Client: My target is an addiction module antitoxin from Cyanobacteriota: MPNESPLVNIDLSPESKRNLRDLAKRYRNIRSDIEPVIEQIQVGDFIGDRISGLGEEYRIYKVRVKNSNIQKGKSGGYRLIYQVESPTSVLLLTIYSKSDQEDLTANDILDIINQV

The starting design is a 70-residue minibinder: NEEEEVEEDEAAIQEAAKGLPDDDANEFNLFFLLGLSQIKGAGYSKAERKALRKQYKQEFLAEIEAKKAQ

Predicted structure:
């Protein structure tokens, strides 16, 4: 084993599955864009900014991910929202492209959690 | 080795999906990656991962063929 720490299990919420299907229809490169993020999380690197306003019981991060299908000029990458349930368990709550919608509020995220 | 087996399985799915519209193929390729990541992260033995990848691959190939028939 190259690493003595266990890999992190990554589950998908129903919201995240639905959104990934929709994004895959529009953005050809979504797999190659998100794969490095999945790999980082899987080795226990919980990248991104922790979302405040949800209470200490929810360890939730937002990661900005390049969308290589959008032309140069920046802005409009993906936002991937995930919850750390334990050191070895992560739940992908949702993903969206900033070009399609505004950022989610803390209340929006709580609604997603309550549907899980 | 396991890395070569995974690469071969991904290539097989990519090849099978070529008969679909690009958006359907892209969806299958994405979710196959995610499923392989789940198998990798779940604490299975090497033999268990191999068996699960084989089963998962066959399920995806069947779904691709069903989608082509629609």
């Amino acid at each position: 084993m190259p690493n003595e720490s266990p890999l992190v299990n990554i589950d998908l919420s129903p919201e995240s599955k639905r959104n990934l299907r929709d994004l895959a229809k529009r953005y050809r490169n979504i797999r190659s864009d998100i794969e490095p993020v999945i790999e980082q999380i899987q080795v226990g690197d919980f990248i991104g900014d922790r979302i405040s306003g949800l209470g200490e019981e929810y360890r939730i991060y937002k990661v900005r991910v390049k969308n290589s299908n959008i032309q140069k000029g920046k802005s409009g990458g993906y936002r991937l929202i995930y919850q750390v349930e334990s050191p070895t368990s992560v739940l992908l709550l949702t993903i969206y492209s900033k070009s399609d919608q505004e950022d989610l509020t803390a209340n929006d995220i709580l609604d997603i959690i309550n549907q899980v | 080795n396991e890395e070569e087996e995974v690469e071969e399985d991904e290539a097989a799915i990519q090849e099978a999906a070529k008969g679909l519209p690009d958006d359907d193929a892209n969806e299958f390729n994405l979710f196959f990656l995610l499923g392989l990541s789940q198998i990798k992260g779940a604490g299975y033995s090497k033999a268990e991962r191999k068996a699960l990848r084989k089963q998962y691959k066959q399920e995806f190939l069947a779904e691709i063929e069903a989608k082509k028939a629609q």

Where does it sit?

Consultant: Mainly through its second helix, it lies against a helical surface of the target and a neighbouring stretch of strand and loop. Every structure and binding effect discussed here is computed, not measured.

Client: The first round is N26Y. Binder N26 hydrogen-bonds to the backbone of target A24 and Y27 and rests against R28.

Consultant: This is predicted to weaken binding, and the variant has no reliable placement. A bulky ring probably cannot reproduce the small amide's hydrogen bonds.

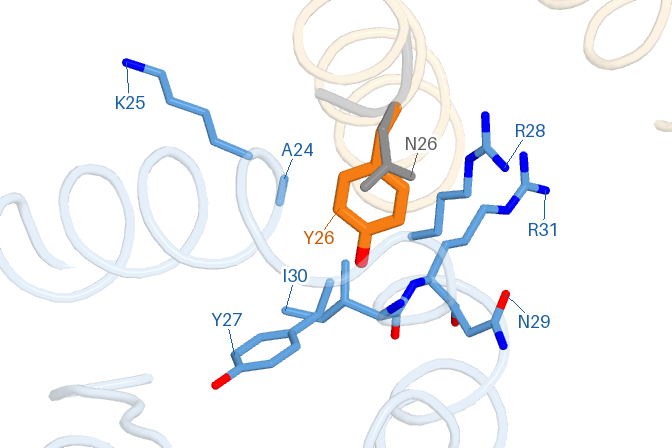
N26Y overlaid on the earlier pose, with the old side chain gray, the new one orange and target residues, including A24, Y27 and R28, blue. Throughout, dashed lines are the polar contacts of just the one model drawn; only those that persist from model to model count as bonds in the text.

Client: What about L34Y? That leucine touches target L12 and I38.

Consultant: Affinity is expected to drop. The complex becomes uncertain, perhaps because tyrosine is too large for this hydrophobic spot.

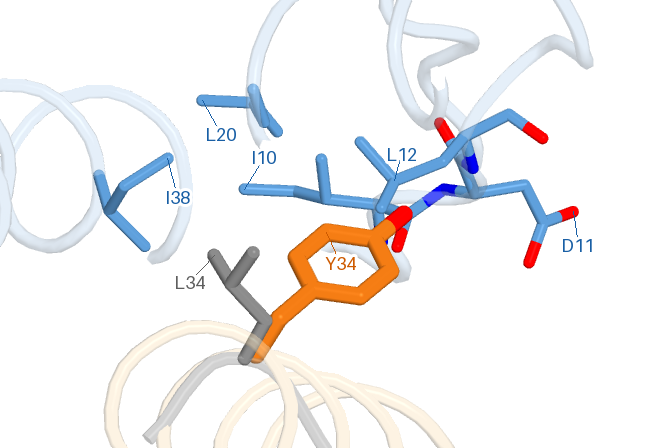
L34Y with target L12, L20 and I38.

Client: And N29F, where the asparagine only grazes target R31?

Consultant: The replacement is predicted to weaken binding. No dependable arrangement emerges, and so marginal a contact does not explain why.

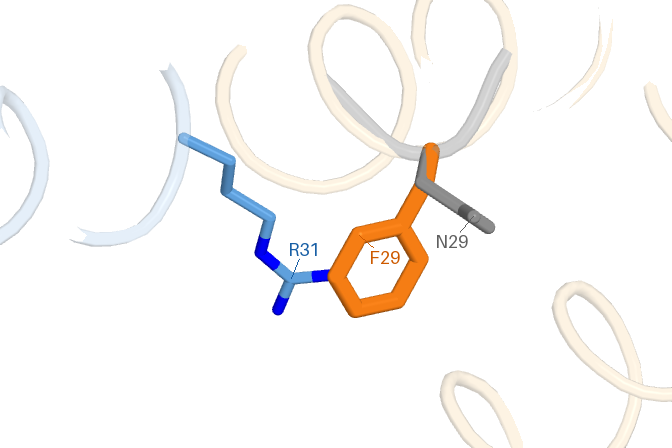
N29F overlaid on the earlier pose, beside target R31.

Client: L30S changes a leucine nestled against target L20, R31 and I34.

Consultant: It is expected to reduce affinity, so the start remains the working design. The binder's position is unclear; serine probably offers too little nonpolar surface for this patch.

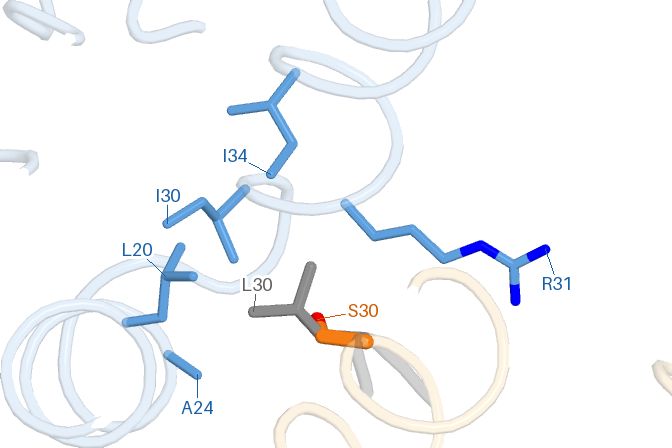
L30S overlaid on the earlier pose, among target L20, R31 and I34.

Client: How does S37K fare? The serine has a backbone hydrogen bond to target Q42.

Consultant: It is predicted to strengthen binding greatly, and joins the working design. Lysine keeps that bond, lies along target E35, I38 and E39, and forms salt bridges with both glutamates. Its long hydrocarbon stem and positive tip likely suit this hydrophobic patch edged with acids. Binder G41 also gains a backbone-to-backbone hydrogen bond with target N9, while binder L34 loses target I38.

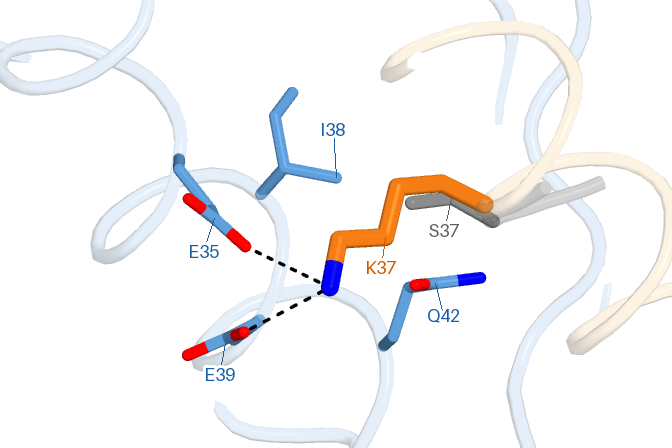
S37K with target E35, I38, E39 and Q42.

Client: What of L34W, now that the leucine touches just target L12?

Consultant: Expect a large reduction in affinity. The variant cannot be placed with confidence. As with tyrosine, the likely trouble is an aromatic ring crowding a leucine-sized space.

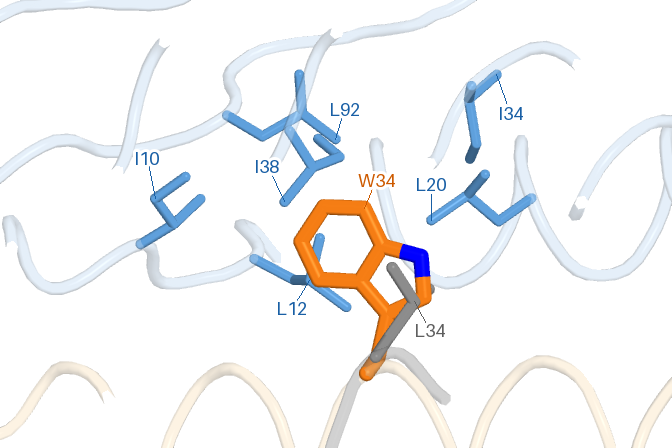
L34W with target I10, L12, L20 and I38.

Client: D23P replaces an aspartate that leans on target K25.

Consultant: Predicted binding is about the same, so D23 stays. Proline also touches target K25, and binder E27 gains a salt bridge to that lysine. The aspartate's charge seems dispensable.

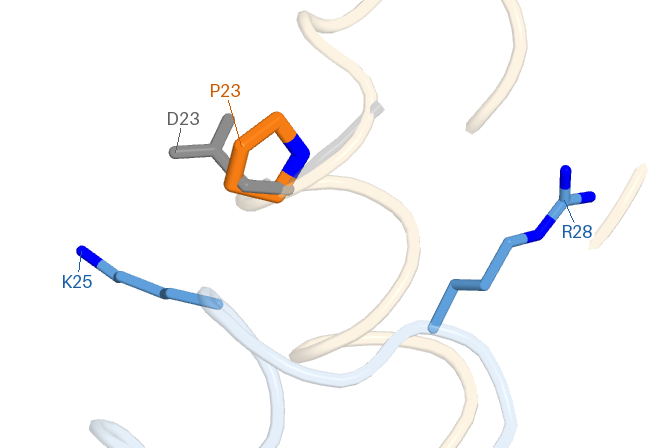
D23P with target K25 and R28.

Client: And G41L? The glycine's backbone bonds to that of target N9.

Consultant: This is predicted to weaken binding sharply, leaving no trustworthy model of the complex. Such a close approach between backbones may leave no room for leucine's side chain.

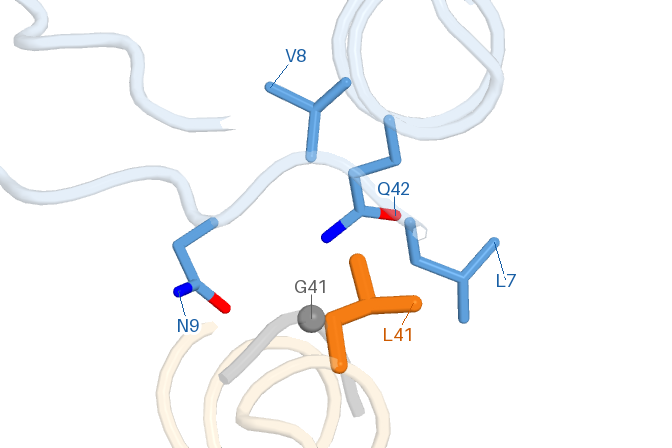
G41L with target L7, V8, N9 and Q42.

Client: L30Y returns to the leucine against target L20, R31 and I34.

Consultant: Much lower affinity is expected, and the binding geometry is unresolved. Taken with serine, this suggests the patch needs a nonpolar side chain of moderate size.

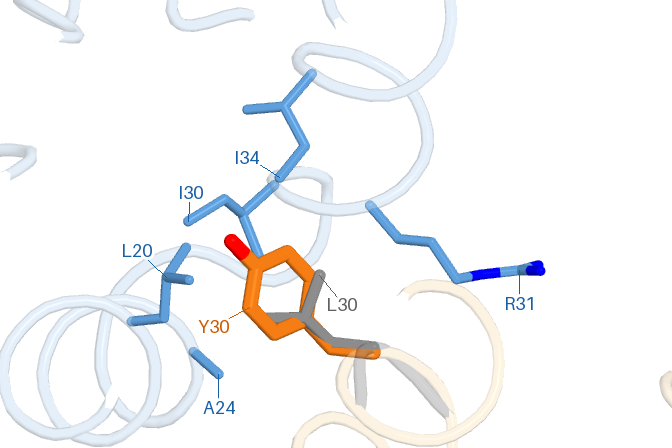
L30Y overlaid on the earlier pose, among target L20, R31 and I34.

Client: What does K37L do? The lysine contacts target E35, I38, E39 and Q42.

Consultant: It is predicted to weaken binding. Leucine keeps target I38 and the backbone bond to Q42, and binder Q38 now touches target L12. Losing both salt bridges is the probable cost in this design.

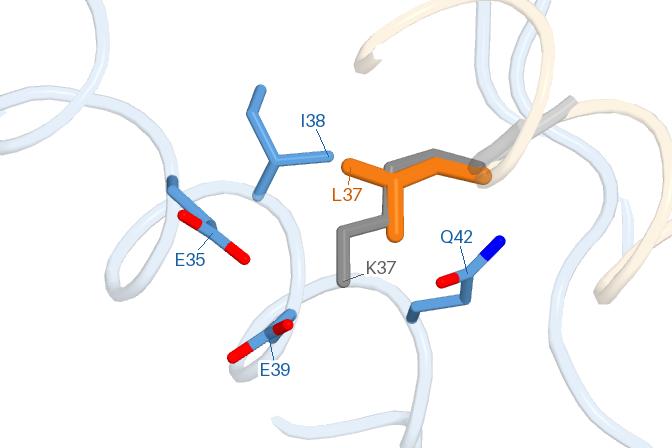
K37L with target E35, I38, E39 and Q42.

Client: In the next round, K40S changes a lysine resting on target L7.

Consultant: That is expected to reduce affinity substantially. Serine hydrogen-bonds to target Q42, which binder K37 now also lies against, but the contact with target L7 disappears. The additions apparently cannot make up for it.

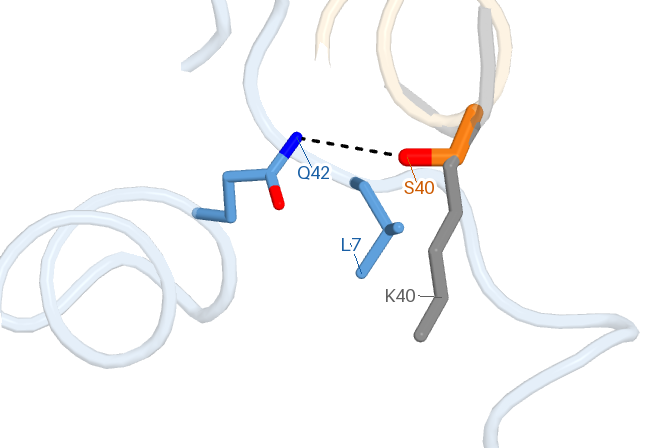
K40S with target L7 and Q42.

Client: How about L36I, where the leucine makes no consistent contact with the target?

Consultant: Weaker binding is predicted. Isoleucine makes none either, so contacts offer no explanation. Its branching near the backbone may suit the helix less well.

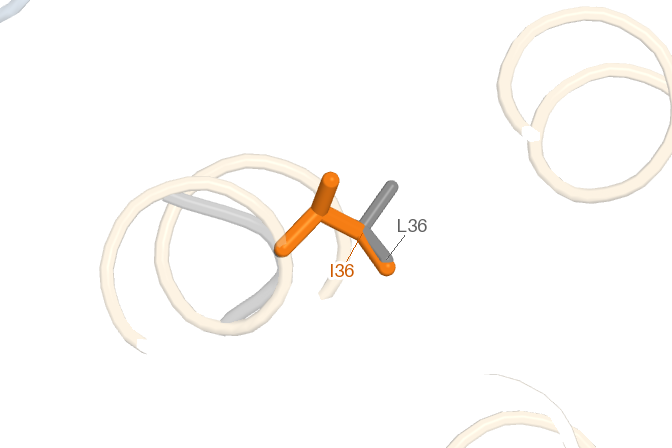
L36I, with no target residue near enough to draw.

Client: E27D alters a glutamate that lies against target R21 and forms a salt bridge with it.

Consultant: Affinity is expected to fall steeply, and the binder finds no convincing position. Aspartate keeps the charge but is one carbon shorter, so reach probably matters, as may its poorer fit in helices.

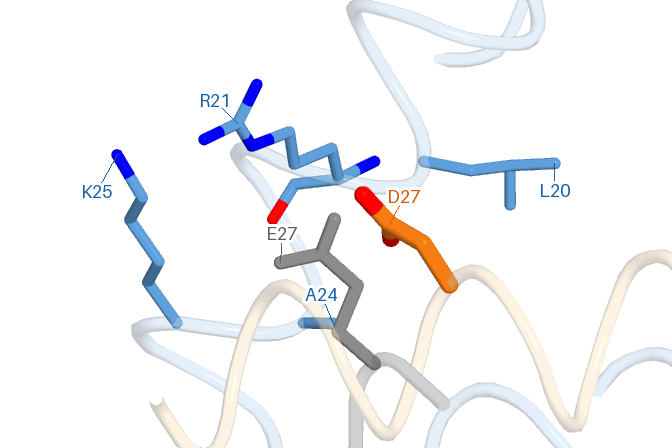
E27D with target R21, A24 and K25.

Client: And F31M? The ring sits against target K17, L20 and R21.

Consultant: The replacement is predicted to strengthen binding and enters the working design. Methionine touches the same residues, perhaps fitting them better through its flexibility. Binder D24 gains a salt bridge to target K25, binder E27 touches that lysine, and binder N26 bonds to the backbone of target R28. Meanwhile, binder L30 loses target I34, and binder Q38 loses a hydrogen bond to the backbone of target I10.

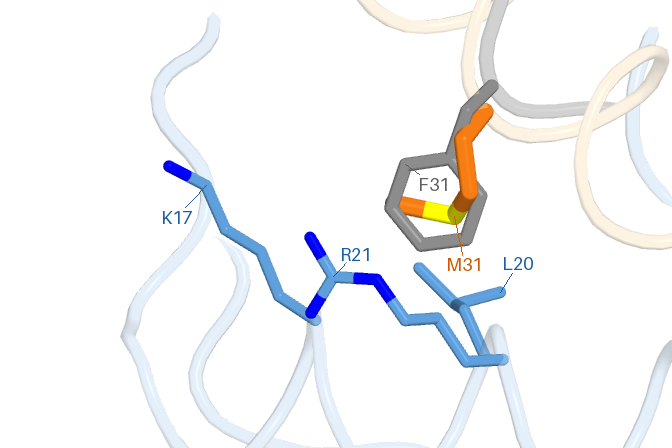
F31M with target K17, L20 and R21.

Client: What does K37L do alongside M31? Here the lysine pairs with target E35 and E39, touches I38 and has its backbone bond to Q42.

Consultant: Predicted affinity hardly moves, and K37 stays. Leucine retains target I38 and Q42; binder Q38 regains its bond to target I10, while binder L34 loses target L12. The regained bond may offset the missing salt bridges, whose value seems to depend on context.

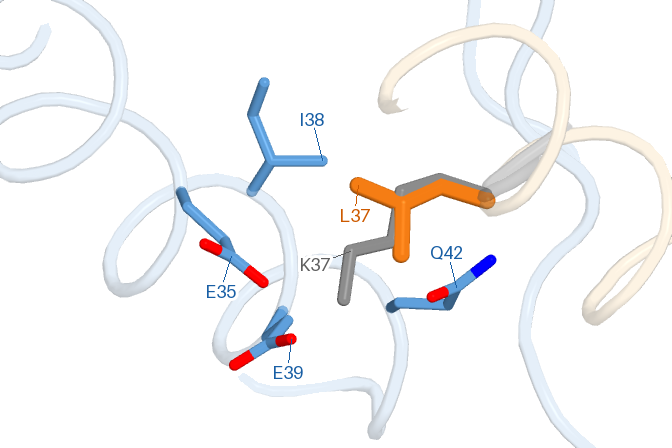
K37L beside target E35, I38, E39 and Q42.

Client: D22E lengthens an aspartate that forms a salt bridge with target R28.

Consultant: Binding is expected to be essentially unchanged, so D22 remains. Glutamate keeps the bridge and also rests against the arginine, which seems to accommodate either length.

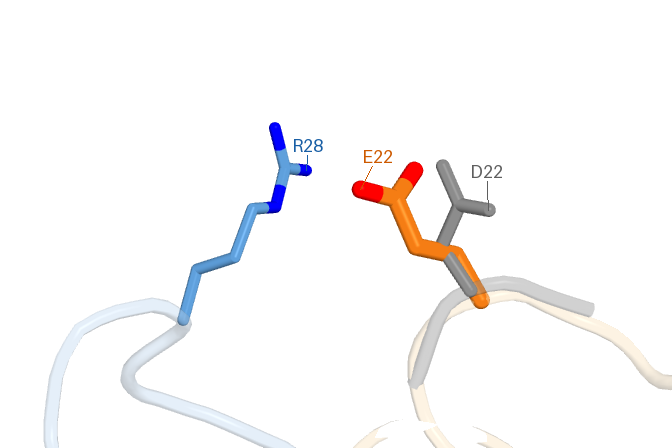
D22E with target R28.

Client: What about K40N, again at the lysine touching target L7?

Consultant: The prediction is for similar affinity, and the working design keeps K40. Unlike serine, asparagine still touches target L7, suggesting that this contact matters more than the charge.

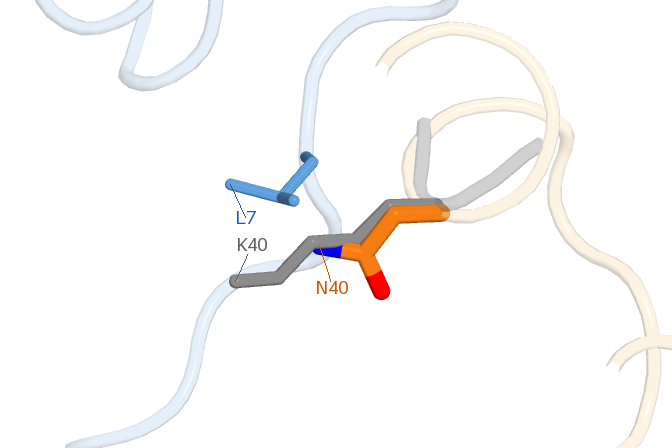
K40N with target L7.

Client: And K37Q, at the lysine contacting target E35, I38, E39 and Q42?

Consultant: It is predicted to weaken binding severely. Only the backbone bond to target Q42 survives. Leucine at least held target I38, whereas glutamine, like the original serine, engages neither that residue nor the acids, which likely explains the gap.

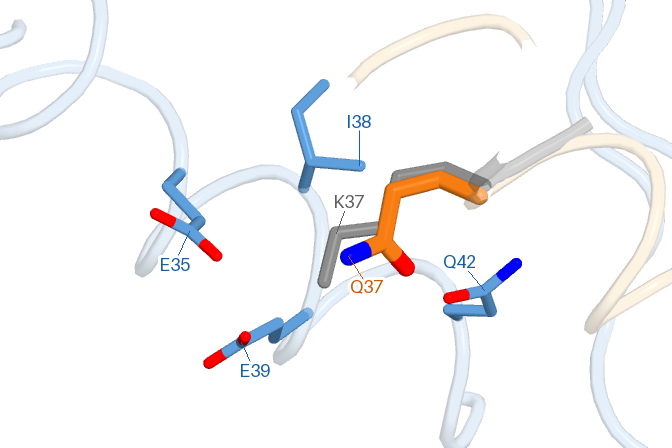
K37Q with target E35, I38, E39 and Q42.

Client: Which design comes out best overall?

Consultant: The one carrying S37K and F31M, with a confidently modelled interface and much stronger predicted binding than the start: NEEEEVEEDEAAIQEAAKGLPDDDANEFNLMFLLGLKQIKGAGYSKAERKALRKQYKQEFLAEIEAKKAQ

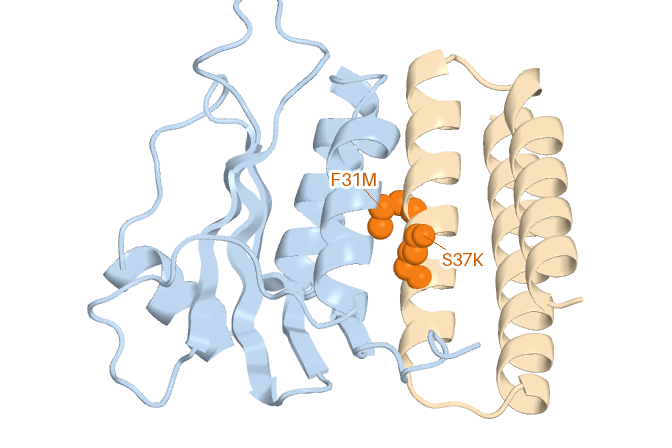
The final complex, with the target pale blue, the binder pale orange and the side chains changed by S37K and F31M as orange spheres.

Client: So what does this target want from a binder?

Consultant: The predictions favor a helix with a nonpolar centre and charged flanks. In the centre, they favor leucine at binder positions 30 and 34 and methionine at 31, gathered around target L20. Position 37 does best with a side chain reaching target I38: lysine also pairs with target E35 and E39, though leucine does about as well alongside binder M31.

Facing the target's basic R21, K25 and R28, they favor glutamate at binder position 27, either acid at 22, and asparagine at 26 to bond with the target backbone. At the other end, they favor lysine or asparagine at 40, touching target L7, and glycine at 41.

They argue against aromatic rings at binder positions 26, 29, 30 and 34, serine at 30, 37 or 40, glutamine at 37, aspartate at 27, isoleucine at 36 and leucine at 41.